Mutating a minibinder against a mycobacterial carrier domain

The starting design is a 93-residue minibinder that rests its fourth and fifth helices, and the loop between them, against a carrier domain-containing protein from Mycobacteriales. All structures and effects on binding here are judgments from computer prediction, not measurements.

Target sequence: MGSTNDAVTNIVIDELELEETIDSVDVDADLIDEYEADSLGLIQVLARLNKEIGVKIPRDQAGGLTTIRKIWDRVNTDLVASAS

Starting design: SADVDRALERLKDHVDEETLREFRETFEEAERLSPGFMDIVLEAIDRFGAKRVAEKLLKAAKKIVRIQQLQPEGDKLSLDEIRFLLIDFLERN

The predicted pose of the binder on its target:
């Protein structure tokens, strides 16, 4: 079970105020174009990832994190790197 | 603060009393966390008008307060970042 991925997804849904559930959200949809995310919402997502998961993604790298799947991949990569 | 009172006086005719109370609380906390925040709010009112700021800014200000509360000191938004984010938010909406 991808419980880290579920935690990331819930953070995105909550902070971007998506009208979705973890089971209904399209993890491959562009958050800006499809879900109308704004810069503040994305920065809030990064802040909660740091606080709740312990993954610190620099704010200048947010532009590349355009889908939930990309955020999953970055978080999981960073968690593996910090464990070493 | 005097800047909070000035902003609220300009916004009061565009929001109900409960929303005005939320503005006051949010502005006071934002200014405490980031001294200079209210200068940005007053600039936004001058630039975009009181009606637009009253309709749009509260949500953005609450998001900024939450970010500043979540982030450790070295990771907090600077006033320049706050200005950019608020102006960008108001331009997009």
């Amino acid at each position: 079970m991808g419980s880290t991925n579920d935690a990331v997804t819930n953070i995105v849904i909550d902070e971007l105020e998506l009208e979705e559930t973890i089971d209904s959200v399209d993890v491959d949809a562009d958050l800006i174009d499809e879900y109308e995310a704004d810069s503040l919402g994305l920065i809030q997502v990064l802040a909660r990832l740091n606080k709740e998961i312990g993954v610190k993604i620099p704010r200048d790298q947010a532009g590349g994190l355009t889908t939930i799947r990309k955020i999953w991949d970055r978080v999981n990569t960073d968690l593996v790197a910090s464990a070493s | 603060s005097a800047d909070v009172d000035r902003a609220l006086e300009r916004l009061k005719d565009h929001v109900d009393e409960e929303t005005l109370r939320e503005f006051r609380e949010t502005f006071e906390e934002a200014e405490r966390l980031s001294p200079g925040f209210m200068d940005i709010v007053l600039e936004a009112i001058d630039r975009f008008g009181a009606k637009r700021v009253a309709e749009k800014l509260l949500k953005a200000a609450k998001k900024i307060v939450r970010i500043q509360q979540l982030q450790p000191e070295g990771d907090k938004l600077s006033l320049d970042e706050i200005r950019f984010l608020l102006i960008d938010f108001l331009e997009r909406n």

On the binder's fourth helix, Lys63, Ile64, Ile67 and Leu70 lie along a helical target surface formed by Leu40, Ile43, Gln44, Ala47 and Lys51, while binder Lys59 and Arg66 make salt bridges to target Glu17 and Glu15. The loop reaches target Ala47, Lys56 and Arg59. From the fifth helix, Glu81 pairs with target Arg59, and Leu85 and Phe89 cover the area around target Leu40. This design is the first baseline, and each mutant is built from, and compared with, the best binder so far.

The first mutant changes glutamate 81 to arginine, replacing the fifth-helix partner of target Arg59. Predicted binding is reduced. No reliable pose emerges, but a positive charge facing another positive charge plausibly turns attraction into repulsion.

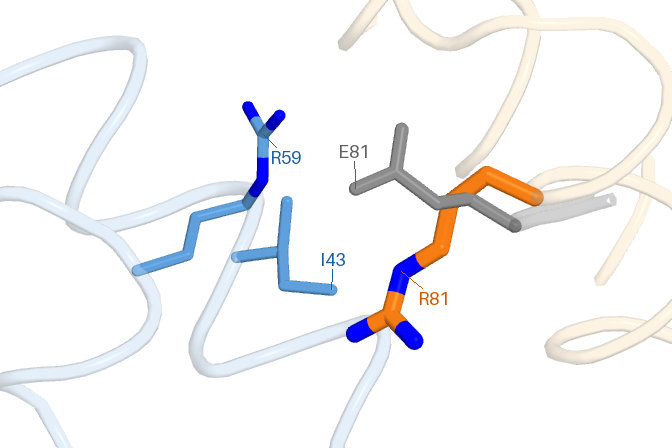
Glutamate 81 to arginine near target Ile43 and Arg59, with the old side chain gray, the new one orange and target residues blue. Here and below, any dashes link polar atoms that lie close in one sampled model; the text counts only contacts that most of the models share.

The next mutant combines aspartate 75 to tyrosine with leucine 85 to tryptophan. In the loop, Asp75 forms a salt bridge to target Lys56 and a backbone hydrogen bond to target Arg59, while Leu85 rests on target Leu40 and Ile43. The pair reduces predicted binding and leaves the binder's placement uncertain. Either the lost charge or the added bulk could be responsible.

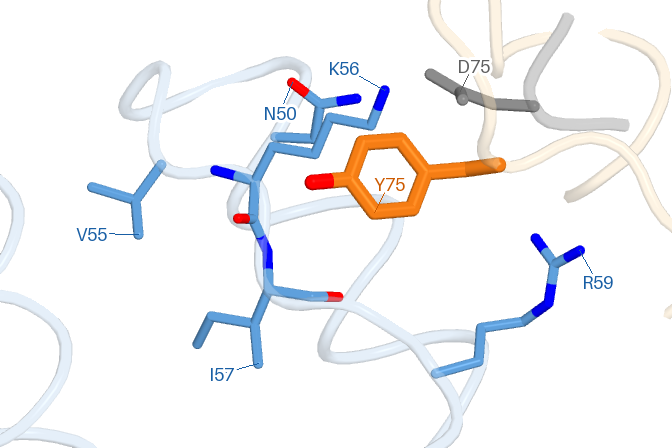
Aspartate 75 to tyrosine, laid onto the earlier pose, with target Asn50, Val55, Lys56, Ile57 and Arg59.

Lysine 63 to histidine, at a contact with target Gln44, comes together with leucine 85 to valine, over target Leu40 and Ile43. Predicted binding is reduced, with no dependable model of the complex. Both new side chains are shorter and may fall short of their partners.

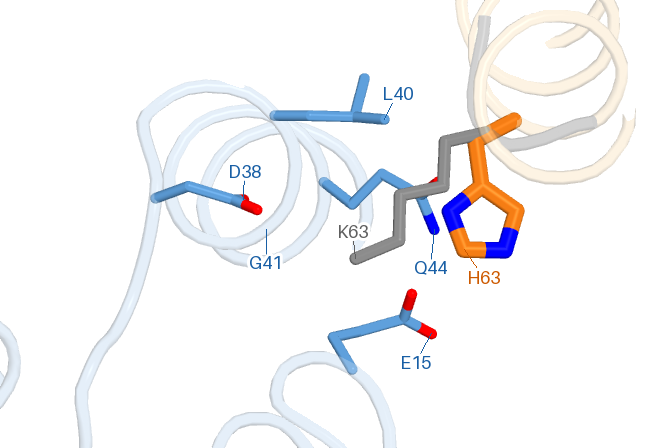
Lysine 63 to histidine, with target Glu15, Asp38, Leu40, Gly41 and Gln44.

Isoleucine 64 to tyrosine and leucine 77 to tyrosine replace side chains that touch target Leu40 and Arg59, respectively. This mutant shows reduced predicted binding and cannot be placed with confidence. The rigid rings may fit poorly, though their effects cannot be separated.

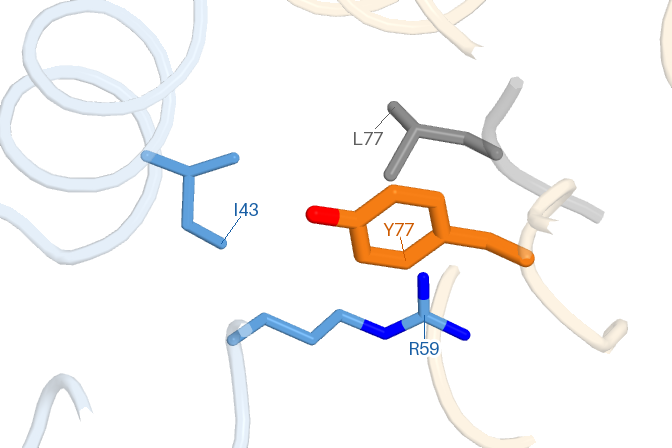
Leucine 77 to tyrosine, with target Ile43 and Arg59.

Still on the starting design, leucine 77 to methionine is paired with leucine 79 to aspartate. Leu77 leans on target Arg59, whereas Leu79, in the fifth helix, has no consistent target contact. Predicted binding is greatly improved, and both mutations enter the baseline. Met77 stays against target Arg59, which now also hydrogen bonds with binder Gln71 and packs against binder Glu81. Binder Leu70 reaches target Arg48, although Ile64 leaves target Leu40. Flexible methionine may let the loop settle around the arginine, or Asp79 may act through the binder's fold.

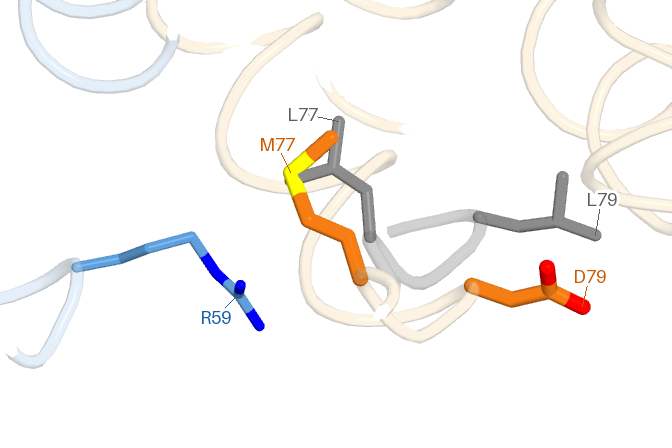
Leucine 77 to methionine and leucine 79 to aspartate, with target Arg59.

Next come isoleucine 67 to leucine and phenylalanine 89 to isoleucine. Ile67 sits on target Ile43 and Gln44, and Phe89 on target Leu40. Predicted binding is greatly reduced. Both replacements keep those partners, but binder Leu70 loses target Ala47 and Arg48, suggesting that side-chain shape affects how the neighboring surface seats.

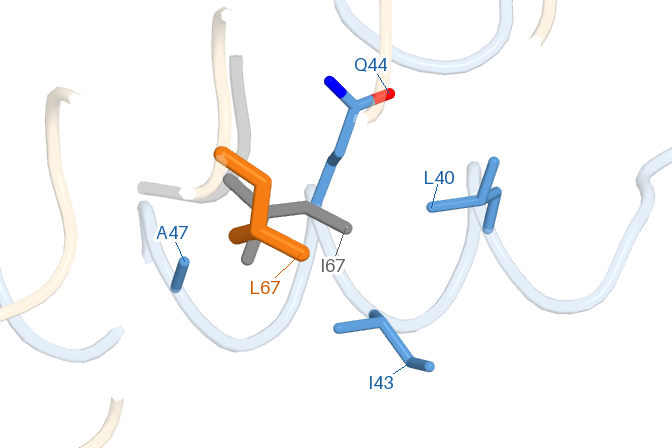
Isoleucine 67 to leucine, with target Leu40, Ile43, Gln44 and Ala47.

Arginine 66 to phenylalanine alters a residue in mixed surroundings: Arg66 pairs with target Glu15 and touches target Gln44, but lies near the like charge of target Arg48. The result is reduced predicted binding. The ring spreads over target Gln44, Ala47, Arg48 and Lys51, yet the Glu15 salt bridge disappears, as does one between binder Lys63 and target Asp38. The added packing apparently does not repay these losses.

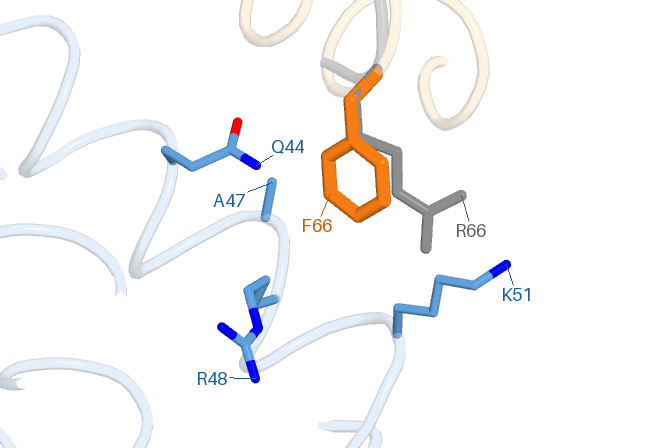
Arginine 66 to phenylalanine, the old binder laid onto the new pose, with target Gln44, Ala47, Arg48 and Lys51.

Lysine 51 to glutamate reverses a charge on the binder's fourth helix, at a site with no lasting target contact. Predicted binding is improved, and Glu51 joins the baseline. It makes no steady contact either, but binder Lys63 and Phe89 now pack against target Asp38, while Glu81 stops packing against target Arg59. The contacts offer no direct explanation, and a longer-range electrostatic effect is only a possibility.

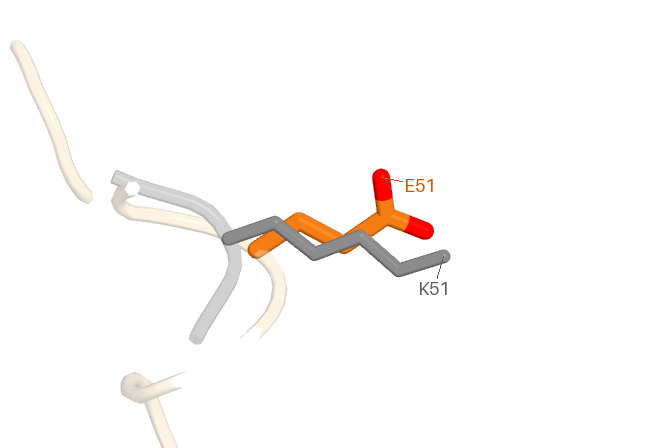
Binder lysine 51 to glutamate, with no target residue close enough to draw.

Alanine 60 to tryptophan puts a large ring where a fourth-helix methyl group only grazes target Leu40. Predicted binding is sharply reduced. Trp60 and binder Ile67 both gain contact with that leucine, but binder Leu85 loses it, and Lys63 and Arg66 no longer pack against target Asp38 and Gln44. The ring probably displaces better interactions than it adds.

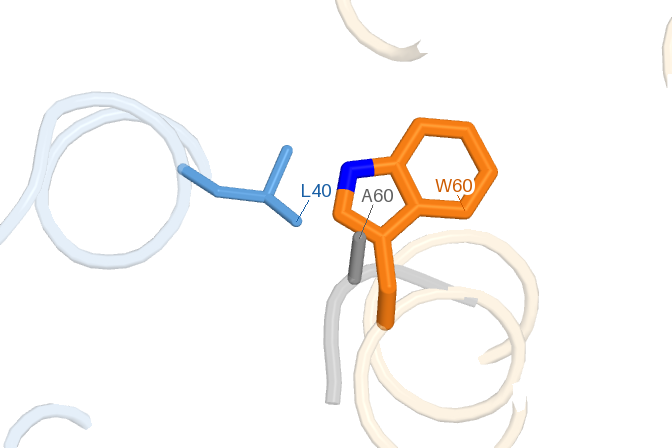
Alanine 60 to tryptophan, with target Leu40.

Another mutant joins arginine 66 to isoleucine with glutamine 71 to alanine. Arg66 engages target Glu15 and Gln44, and the loop's Gln71 touches target Ala47 and hydrogen bonds to target Arg59. A large reduction in predicted binding follows. Ile66 retains only target Gln44, and Ala71 has no stable partner. Losing polar contacts at either site could explain this, despite new salt bridges elsewhere.

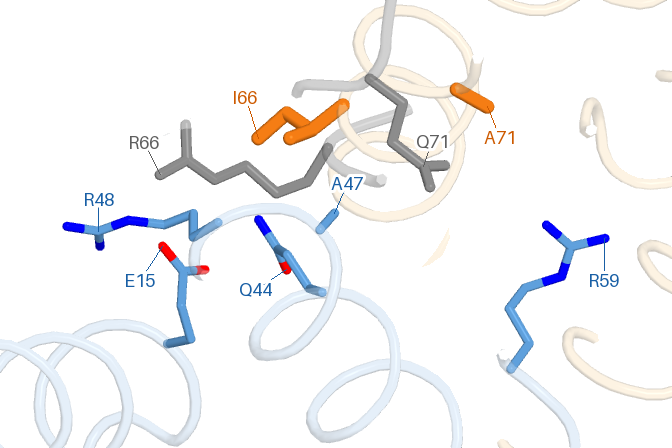
Arginine 66 to isoleucine and glutamine 71 to alanine, with target Glu15, Gln44, Ala47, Arg48 and Arg59.

Isoleucine 64 to leucine and arginine 66 to lysine each preserve chemical class. In this baseline Ile64 touches target Leu40, and Arg66 meets target Glu15 and Gln44. Predicted binding is greatly reduced. Leu64 keeps its partner and Lys66 keeps the salt bridge, but the lysine does not pack against target Gln44. Arginine's broad end group may matter beyond its charge, although the altered branching at position 64 could also contribute.

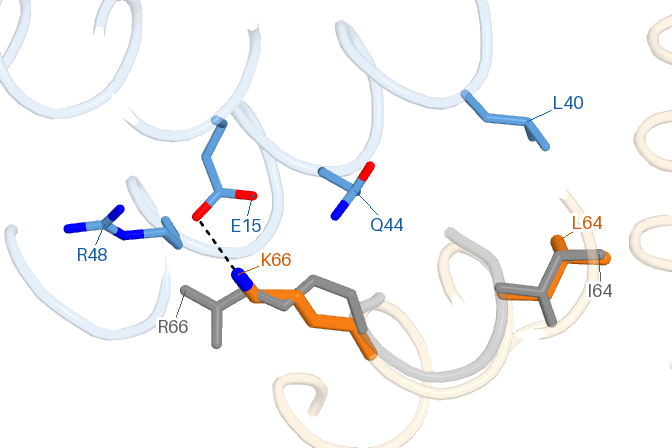
Arginine 66 to lysine and isoleucine 64 to leucine, with target Glu15, Leu40, Gln44 and Arg48.

Aspartate 88 to glutamate lengthens a fifth-helix side chain that just brushes target Ser39. Predicted binding is essentially unchanged, so the baseline keeps Asp88. Glu88 makes the same marginal contact, as might be expected for a similar residue at the rim.

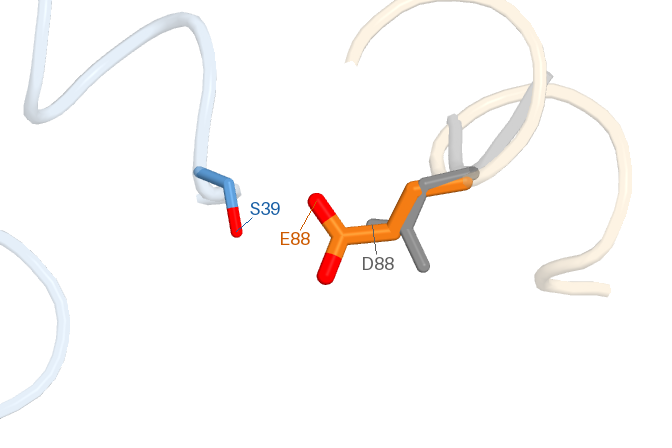
Aspartate 88 to glutamate, with target Ser39.

In the loop, glutamine 71 to aspartate accompanies aspartate 75 to proline. Gln71 contacts target Ala47 and Arg59, and Asp75 engages target Asn50, Lys56 and Arg59. Together they reduce predicted binding by a wide margin. Asp71 takes over the salt bridge to target Lys56 but gives up the glutamine's contacts, and Pro75 keeps only the backbone hydrogen bond to target Arg59. Relocating the charge seems not to replace the original network, and proline may also constrain the loop.

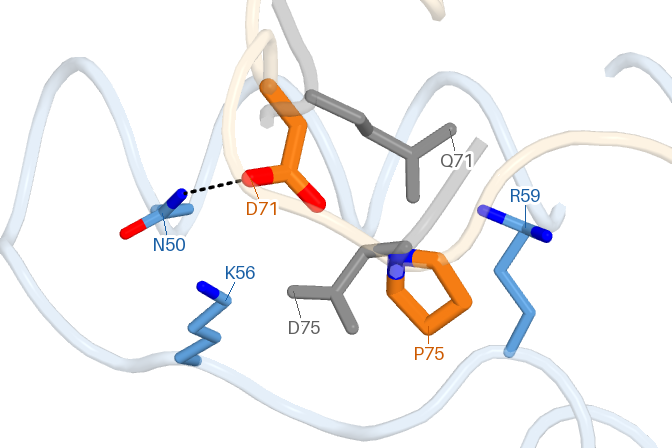
Aspartate 75 to proline and glutamine 71 to aspartate, the old binder laid onto the new pose, with target Asn50, Lys56 and Arg59.

Isoleucine 67 to threonine places a smaller, polar side chain over target Ile43 and Gln44. Predicted binding is greatly reduced. Thr67 scarcely reaches either residue, and neighboring binder Lys63 and Arg66 also lose packing. As a lone mutation, it ties the loss to position 67, where hydrophobic bulk probably anchors the helix.

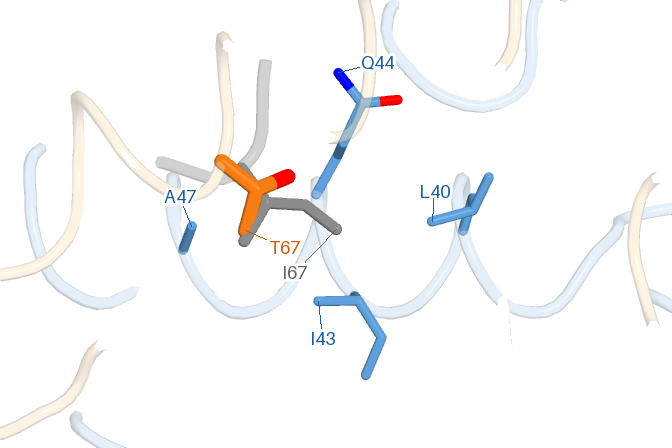
Isoleucine 67 to threonine, with target Leu40, Ile43, Gln44 and Ala47.

Isoleucine 67 to valine and leucine 85 to isoleucine keep both sites hydrophobic. The original residues share target Ile43, with Ile67 also on target Gln44 and Leu85 on target Leu40. Here predicted binding is strongly reduced. Those contacts all persist, and binder Gln71 even gains hydrogen bonds to target Asn50 and the backbone of target Ala47. The contacts do not explain the loss, though a less snug fit might.

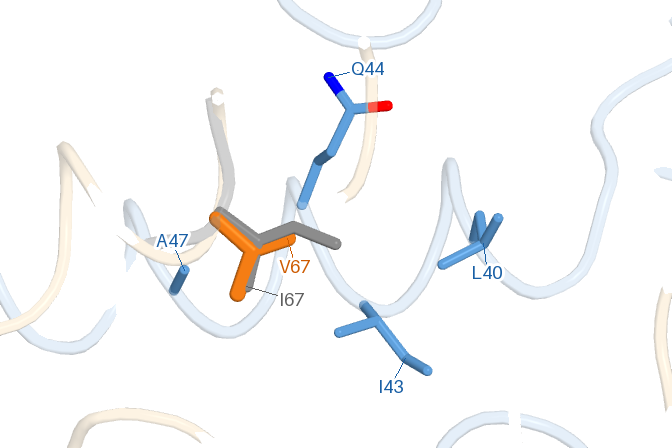
Isoleucine 67 to valine, with target Leu40, Ile43, Gln44 and Ala47.

Lysine 63 to arginine is combined with lysine 76 to arginine. Lys63 forms a salt bridge to target Asp38 and lies against target Leu40 and Gln44, while the loop's Lys76 only skims target Arg59. Predicted binding is improved, and both mutations are kept. Arg63 retains the salt bridge, packs against target Leu40 and Gly41, and hydrogen bonds to target Gln44 and the backbone of target Glu15. Arg76 remains peripheral, and binder Asp75 loses its hydrogen bond to target Asn50 and its packing against target Lys56. Arginine can donate hydrogen bonds in several directions, which makes position 63 the likelier contributor, but neither mutation is tested alone.

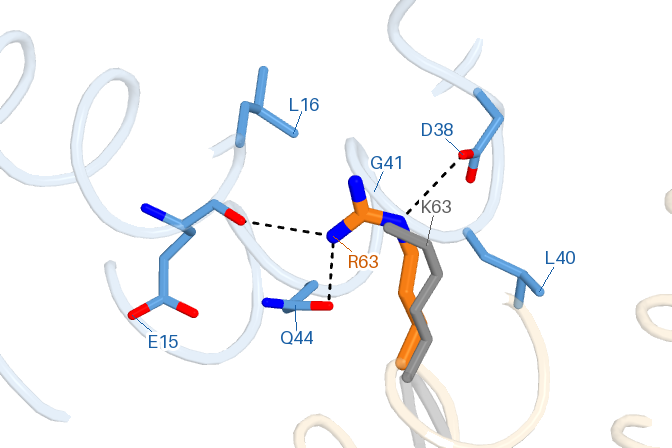
Lysine 63 to arginine, with target Glu15, Leu16, Asp38, Leu40, Gly41 and Gln44.

This last mutant is the best design overall, carrying Glu51, Arg63, Arg76, Met77 and Asp79. Its interface is modelled with confidence, and its predicted binding is greatly improved over the start.

Final design: SADVDRALERLKDHVDEETLREFRETFEEAERLSPGFMDIVLEAIDRFGAERVAEKLLKAAKRIVRIQQLQPEGDRMSDDEIRFLLIDFLERN

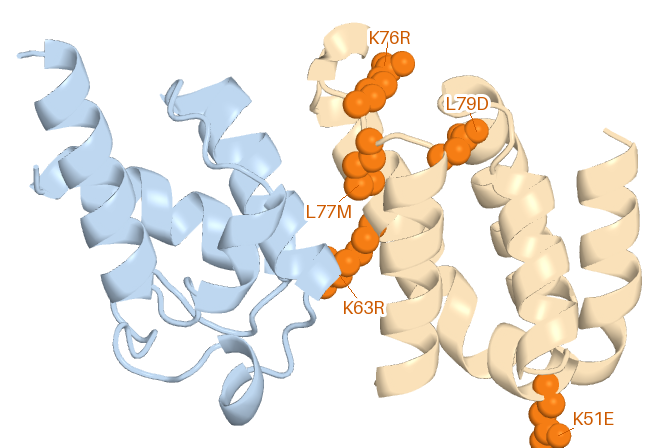
The final complex, with the target pale blue, the binder pale orange and side chains that differ from the start as orange spheres.

The predictions favor a binder with a closely fitted hydrophobic center over target Leu40, Ile43 and Ala47, supplied by Ile64, Ile67, Leu70, Leu85 and Phe89. The evidence is clearest for isoleucine at 67, since positions 64, 85 and 89 change only in pairs and 70 is never varied. Beside this center, they favor arginines at binder positions 63 and 66, reaching target Asp38, Glu15 and Gln44. Around target Lys56 and Arg59, they favor the binder's acidic Asp75 and Glu81, polar Gln71 and flexible Met77. Away from the interface, binder Glu51 helps for unclear reasons, and Asp79 cannot be judged apart from Met77.

The changes the predictions disfavor are a bulky ring at position 60, a small polar residue at 67, a positive charge at 81, replacement of Arg66, and combinations that strip the loop of its polar side chains. Even conservative swaps in the hydrophobic center deserve caution, because a mutant can touch the same target residues and still be predicted to bind far less well.